# Designing a minibinder against ComFB

A tyrosine stands on one helix of the late competence development protein ComFB, offering an aromatic ring beside a glutamate. It belongs to our target site, along with an acidic stretch on another helix and several loop residues.

Target sequence: MVPSYDIANSYKNIMEILVDEEIDQQTCAWSLEEAQRINRIEVAAHALNHLPPLYASSQEGVALQYERAQREHQGDITTAVTDALTAVKRIPWKGSTPFDVR

Starting minibinder, 89 residues: SEEEEEVEELLEELRELDEDSYDKMERLIEVMIREADESENERQARLVRRRLERYLRWLREEEGGSSIIFMGFLHRRLRQLFENFLRHR

This is the structural model for those sequences.
Amino acid sequence: MVPSYDIANSYKNIMEILVDEEIDQQTCAWSLEEAQRINRIEVAAHALNHLPPLYASSQEGVALQYERAQREHQGDITTAVTDALTAVKRIPWKGSTPFDVR
Amino acid sequence: SEEEEEVEELLEELRELDEDSYDKMERLIEVMIREADESENERQARLVRRRLERYLRWLREEEGGSSIIFMGFLHRRLRQLFENFLRHR
Repeated sequence: MVPSYDIANSYKNIMEILVDEEIDQQTCAWSLEEAQRINRIEVAAHALNHLPPLYASSQEGVALQYERAQREHQGDITTAVTDALTAVKRIPWKGSTPFDVR
Repeated sequence: SEEEEEVEELLEELRELDEDSYDKMERLIEVMIREADESENERQARLVRRRLERYLRWLREEEGGSSIIFMGFLHRRLRQLFENFLRHR
């Protein structure tokens, strides 16, 4: 067999994609100001730490894993994102205040 | 609208995959993006467009050779997205 492409340069964690889409879904009704106040990277990290990774390295893998996860794990994804949004809003990251001192 | 009719025609044509399916899928996604951009519901349109652009990027990453399985997957995702878009327009 002769591989035509090196897909090792682009592995996809399907869970990252589903979390990203779920954050959009849960925040789509928010004002732009509200959406800009959250740190999407912190929300995604929080949610992903509570979800199993799901890697795909081919189009068939993307199709199989995406649909299965959406059908079978969407509840867990929804809960993880909701919890992450709540946690991040409760302790907002400012980023401009250094944590020195003590 | 004319765009909604074109989307429905392309979704129907893509039920049976052939050598033109890649071009039809690309056209379908592009028409759906235009329809989303014309929607008065800007928040729904933004969500729909982000998903459509992701699907278009996936389609184009495997130039010239998307599998039957992947094309079927995109067809199902696009059909569901369109039906949801019509319900919430």

The binder's helix 4 lies against that tyrosine, target Y66, while its helix 3 runs past target I17, D20, E21 and D24. Each round makes substitutions in the template, the best binder so far. All structures and outcomes here are computed predictions, with no laboratory measurement behind them.

## Round 1: F73L/R77P

F73L/R77P, in helix 4, is computed to be unfavorable. In the template, binder F73 rests against target A63, Y66 and E67, while binder R77 lies on target Y66, forms a salt bridge with E67 and hydrogen-bonds to Q70. The variant cannot be placed reliably. Leucine removes a ring and proline tends to break helices, so either could be responsible. The starting design remains the template.

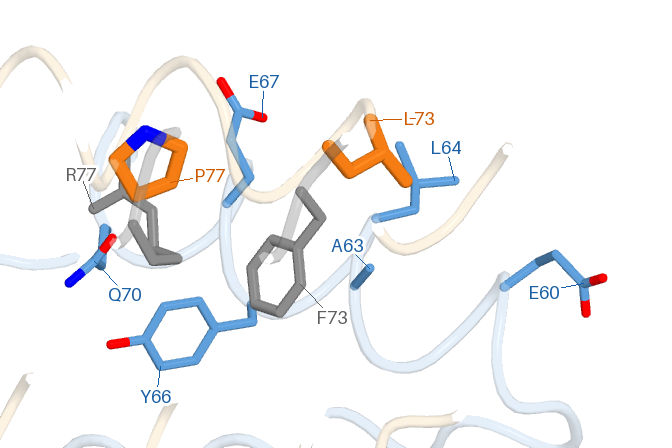
Binder F73L/R77P near target A63, Y66, E67 and Q70, with old side chains gray, new ones orange and target residues blue. In every panel, a dashed line is a polar contact in that particular model; a bond that most other predictions lack is treated as absent in the text.

## Round 2: E62S/N84F

E62S/N84F is predicted to be beneficial. In the binder's loop, E62 presses against target Q59, which the smaller serine only grazes. In helix 4, binder N84 has no steady partner, and phenylalanine brushes target Q25. Binder R43 also loses its packing against target C28. These light contacts do not explain the gain, and neither substitution is tested alone. Both enter the template.

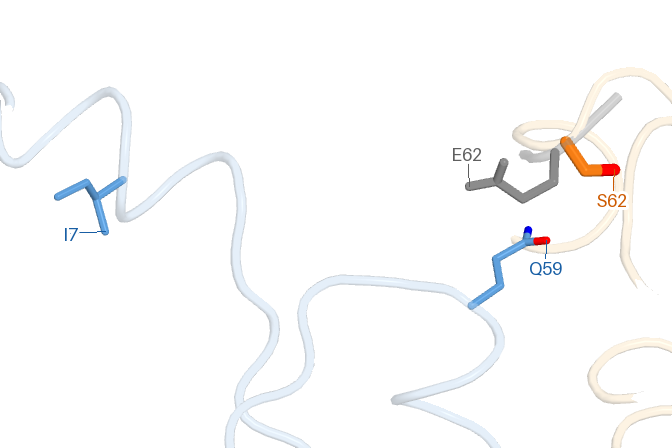
Binder E62S beside target I7 and Q59.

## Round 3: R77F

R77F, in helix 4, is computed to be strongly unfavorable. The arginine lies against target Y66 and pairs with target E67; with phenylalanine, no dependable binding arrangement emerges. A ring could in principle stack on tyrosine, but this partly charged surface probably prefers a flexible side chain with a polar tip. The template stands.

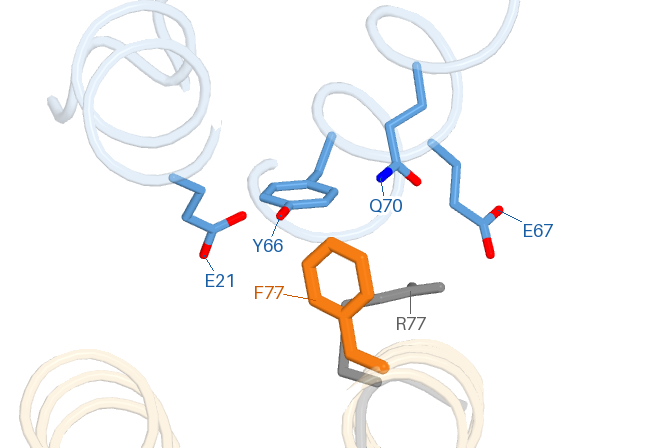
Binder R77F with target E21, Y66, E67 and Q70.

## Round 4: W58E/S67K

The pair W58E/S67K is predicted to be strongly deleterious and is dropped. Binder W58, in helix 3, covers target I17 and V62 and makes a backbone hydrogen bond to target Q59. The binder's loop residue S67 touches and hydrogen-bonds to target E60. The variant's placement is uncertain. Putting a carboxylate over a hydrophobic patch is a plausible cause, although the longer lysine may also disturb the loop.

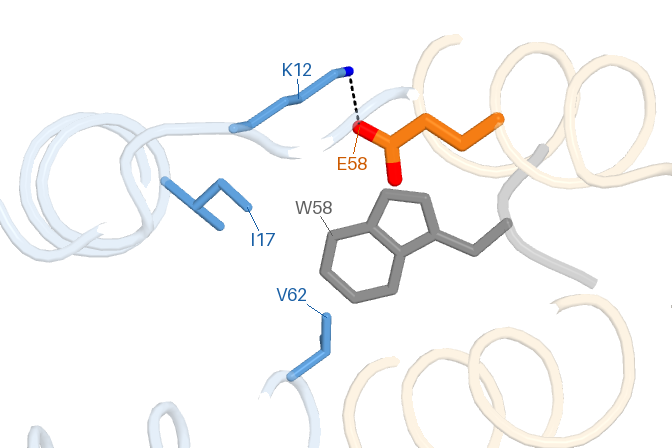
Binder W58E near target K12, I17 and V62.

## Round 5: R43I/R54Y

Together in helix 3, R43I/R54Y is computed to be strongly unfavorable. Binder R43 hydrogen-bonds to the backbone of target T27, and binder R54 lies on target I17 while bridging to D20 and E21. The variant has no trustworthy docked position. Isoleucine's side chain cannot donate a hydrogen bond and tyrosine lacks the positive charge, so both losses may matter. Neither substitution is kept.

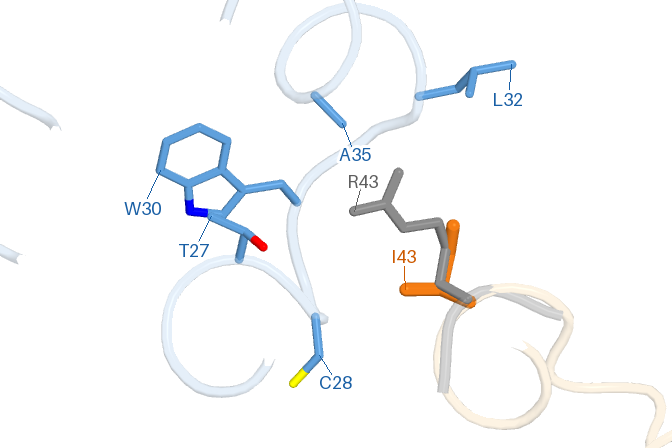
Binder R43I, laid onto the template's pose, near target T27, C28, W30, L32 and A35.

## Round 6: R43K/F73I

R43K/F73I is predicted to be strongly deleterious, leaving the template unchanged. It replaces the arginine that reaches the backbone of target T27 and the ring that covers target A63, Y66 and E67. The resulting complex is too uncertain to read new contacts from. Lysine preserves charge, whereas isoleucine exchanges a flat ring for a branched chain. That makes F73I a reasonable suspect, but this round cannot separate the two.

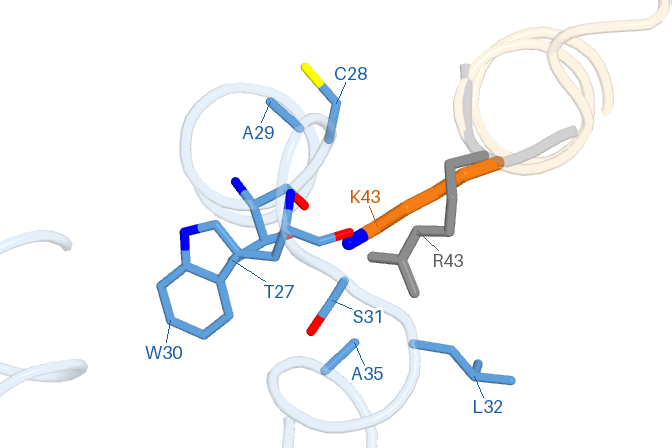
Binder R43K, superimposed on the template's pose, beside target T27, C28, W30 and L32.

## Round 7: R50D/S62T

The combination R50D/S62T is computed to be unfavorable. Binder R50, in helix 3, forms salt bridges with target D20 and D24, despite sitting near the like charge of target R40. Aspartate finds no steady partner. In the binder's loop, threonine grazes target Q59 just as serine does. Charge reversal opposite an acidic patch is therefore the likelier cause. The template keeps R50 and S62.

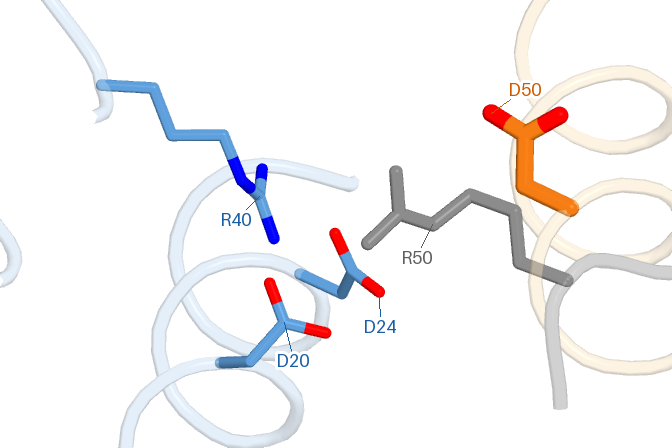
Binder R50D facing target D20, D24 and R40.

## Round 8: R50V/F73L

R50V/F73L is predicted to be strongly deleterious and is set aside. Valine cannot reproduce the salt bridges from binder R50 to target D20 and D24, and leucine offers less flat surface than binder F73 to target A63, Y66 and E67. No convincing pose remains, perhaps because both of the binder's interface helices lose support at once.

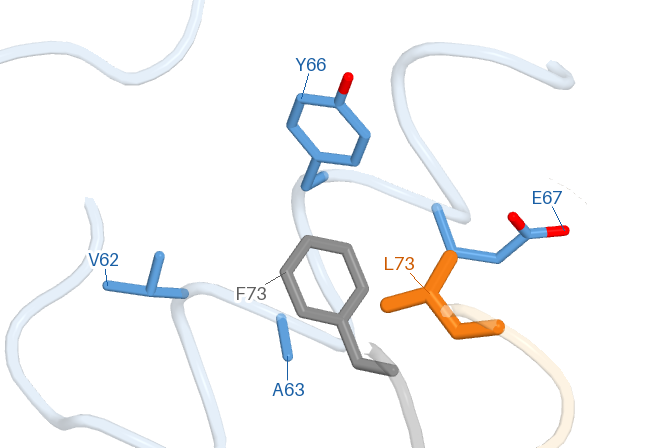
Binder F73L against target V62, A63, Y66 and E67.

## Round 9: E61D/F84I

E61D/F84I is computed to be unfavorable. Binder E61, in helix 3, forms a salt bridge with target K12, and binder F84 lightly touches target Q25. Neither replacement holds a steady contact. Aspartate keeps the charge but may be too short to reach the lysine, and losing the ring could also contribute. The template stays as it is.

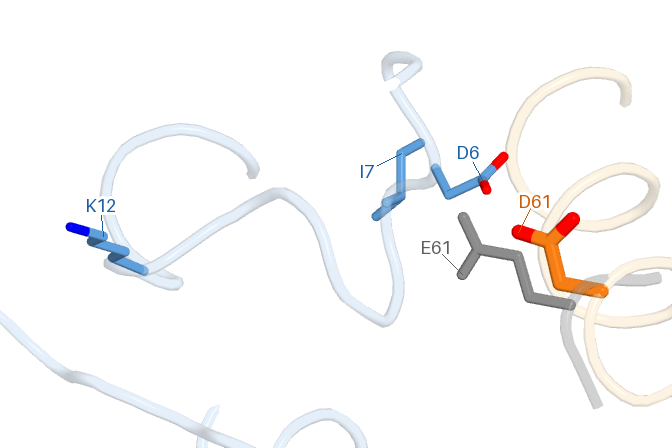
Binder E61D near target D6, I7 and K12.

## Round 10: R77H

On its own, R77H is predicted to be deleterious and is not retained. Histidine still lies against target Y66, but the salt bridge to target E67 becomes a hydrogen bond. A mostly neutral histidine probably complements glutamate less well than arginine does. Its polarity may explain why the penalty is smaller than with phenylalanine.

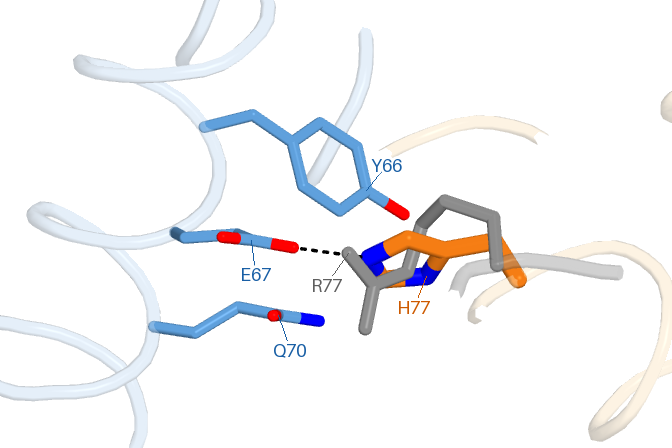
Binder R77H beside target Y66, E67 and Q70.

## Round 11: R43H

On its own, R43H is computed to be favorable and joins the template. The arginine hydrogen-bonds to the backbone of target T27. Histidine instead bonds to the backbone of target W30 and nestles among target C28, W30, L32 and A35. Neighboring binder E42 also gains contact with target L32.

A compact ring with polar nitrogens seems to suit this spot, where nonpolar side chains surround accessible backbone. Neither isoleucine nor lysine offers that combination, though both were tried only alongside other substitutions.

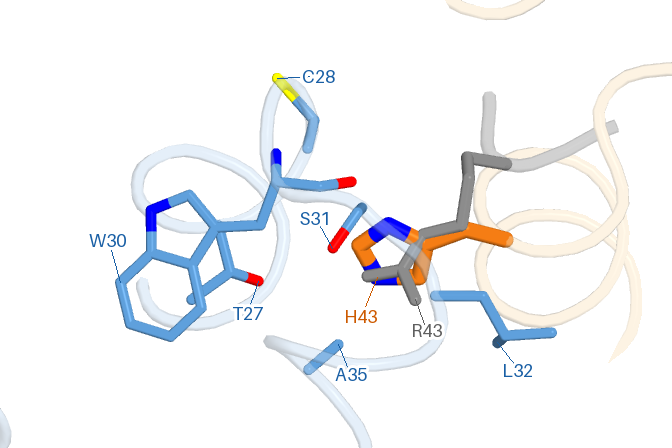
Binder R43H among target T27, C28, W30, L32 and A35.

## Round 12: R77Y/H88L

R77Y/H88L, in helix 4, is predicted to be deleterious. Tyrosine keeps contact with target Y66 and also touches and hydrogen-bonds to target E21, but the salt bridge to target E67 disappears. Binder position 88 skims target C28 either way. Elsewhere, binder S67 gains a backbone hydrogen bond to target Q59, while binder E42 and F73 lose contact with target L32 and V62, respectively. The new bonds apparently do not repay the losses, and the template is unchanged.

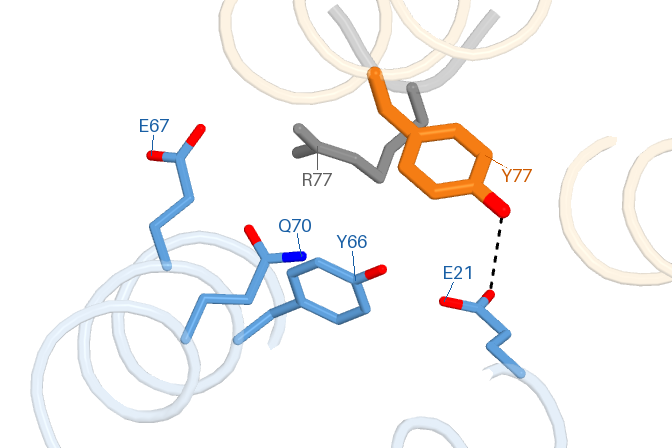
Binder R77Y with target E21, Y66, E67 and Q70.

## Round 13: L47I/R77Q

L47I/R77Q is predicted to be neutral, so it is not adopted. In helix 3, isoleucine meets target D24 and C28 as leucine does. Glutamine stays on target Y66 but gives up the salt bridge to target E67. Binder I69 gains contact with target L64, and binder R51 loses its salt bridge to target D24. Charge at binder position 77 thus appears dispensable here, although opposing effects could be cancelling.

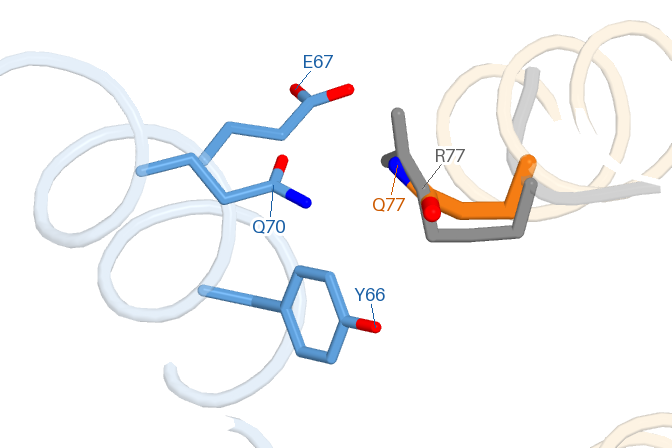
Binder R77Q near target Y66, E67 and Q70.

## Round 14: L47I/S66P

L47I/S66P is computed to be favorable. Isoleucine again preserves the contacts with target D24 and C28. In the binder's loop, proline gives up the hydrogen bond from S66 to target Q59 and only grazes that residue, while binder S62 now bonds to it. Binder W58 and S67 lose packing against target V62 and E60, respectively.

Proline may stiffen the loop in a useful shape, but the contacts do not settle the cause and neither substitution is isolated. Both are carried forward.

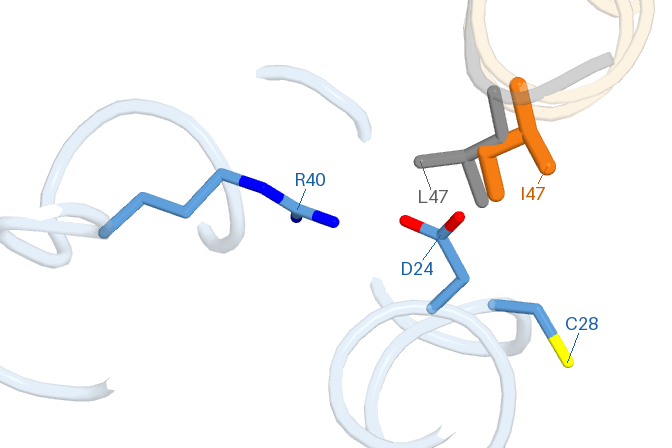
Binder L47I beside target D24, C28 and R40.

## Round 15: E4K/R46E

The double charge reversal E4K/R46E is predicted to be neutral. Binder position 4, in helix 1, has no steady target contact before or after. Binder R46, in helix 3, leans on target L32, whereas glutamate only brushes target L32 and Q36. Binder H43 gains packing and a hydrogen bond to the backbone at target T27, which may offset that loss. The template is retained.

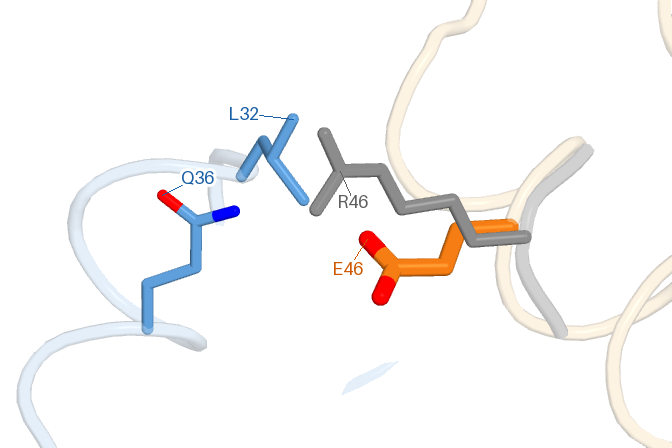
Binder R46E near target L32 and Q36.

## Round 16: R77Q/H88N

R77Q/H88N is computed to be unfavorable and is not kept. Glutamine again holds target Y66 without bridging to target E67, and asparagine loses the faint touch of binder H88 on target C28. Binder W58 regains target V62, but binder R51 loses its salt bridge to target D24, as in round 13. The different outcomes of these two rounds could reflect the partner substitution or the changed template.

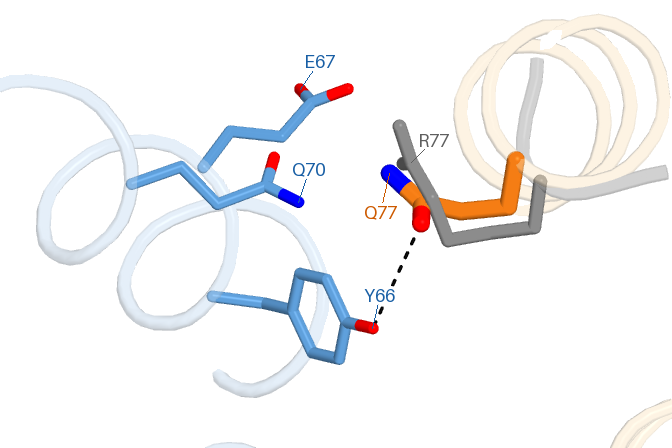
Binder R77Q with target Y66, E67 and Q70.

## What ComFB wants from a binder

The best design is the template from round 14, carrying R43H/L47I/E62S/S66P/N84F. It is predicted to be far better than the start, with a confidently modelled interface.

Final sequence: SEEEEEVEELLEELRELDEDSYDKMERLIEVMIREADESENEHQARIVRRRLERYLRWLRESEGGPSIIFMGFLHRRLRQLFEFFLRHR

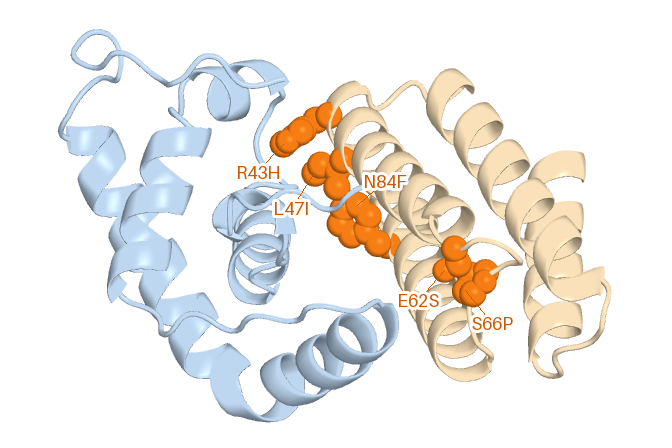
The final complex, with the target pale blue, the binder pale orange and side chains that differ from the start as orange spheres.

Along the binder's helix 3, the predictions favor a compact polar ring, H43, beside target W30 and L32; this is the only gain traced to a single substitution. They also favor keeping binder R50, R51 and R54 opposite target D20, E21 and D24, and the large aromatic W58 over target I17, though that evidence comes from paired substitutions and modelled contacts.

On helix 4, they favor aromatic F73 against target A63 and Y66, and R77 spanning target Y66 and E67. Binder S62 with F84, and I47 with P66, are supported only as pairs.

The predictions argue against acidic residues facing the acidic stretch or the hydrophobic patch, aliphatic replacements for binder F73, and rings or proline at binder position 77.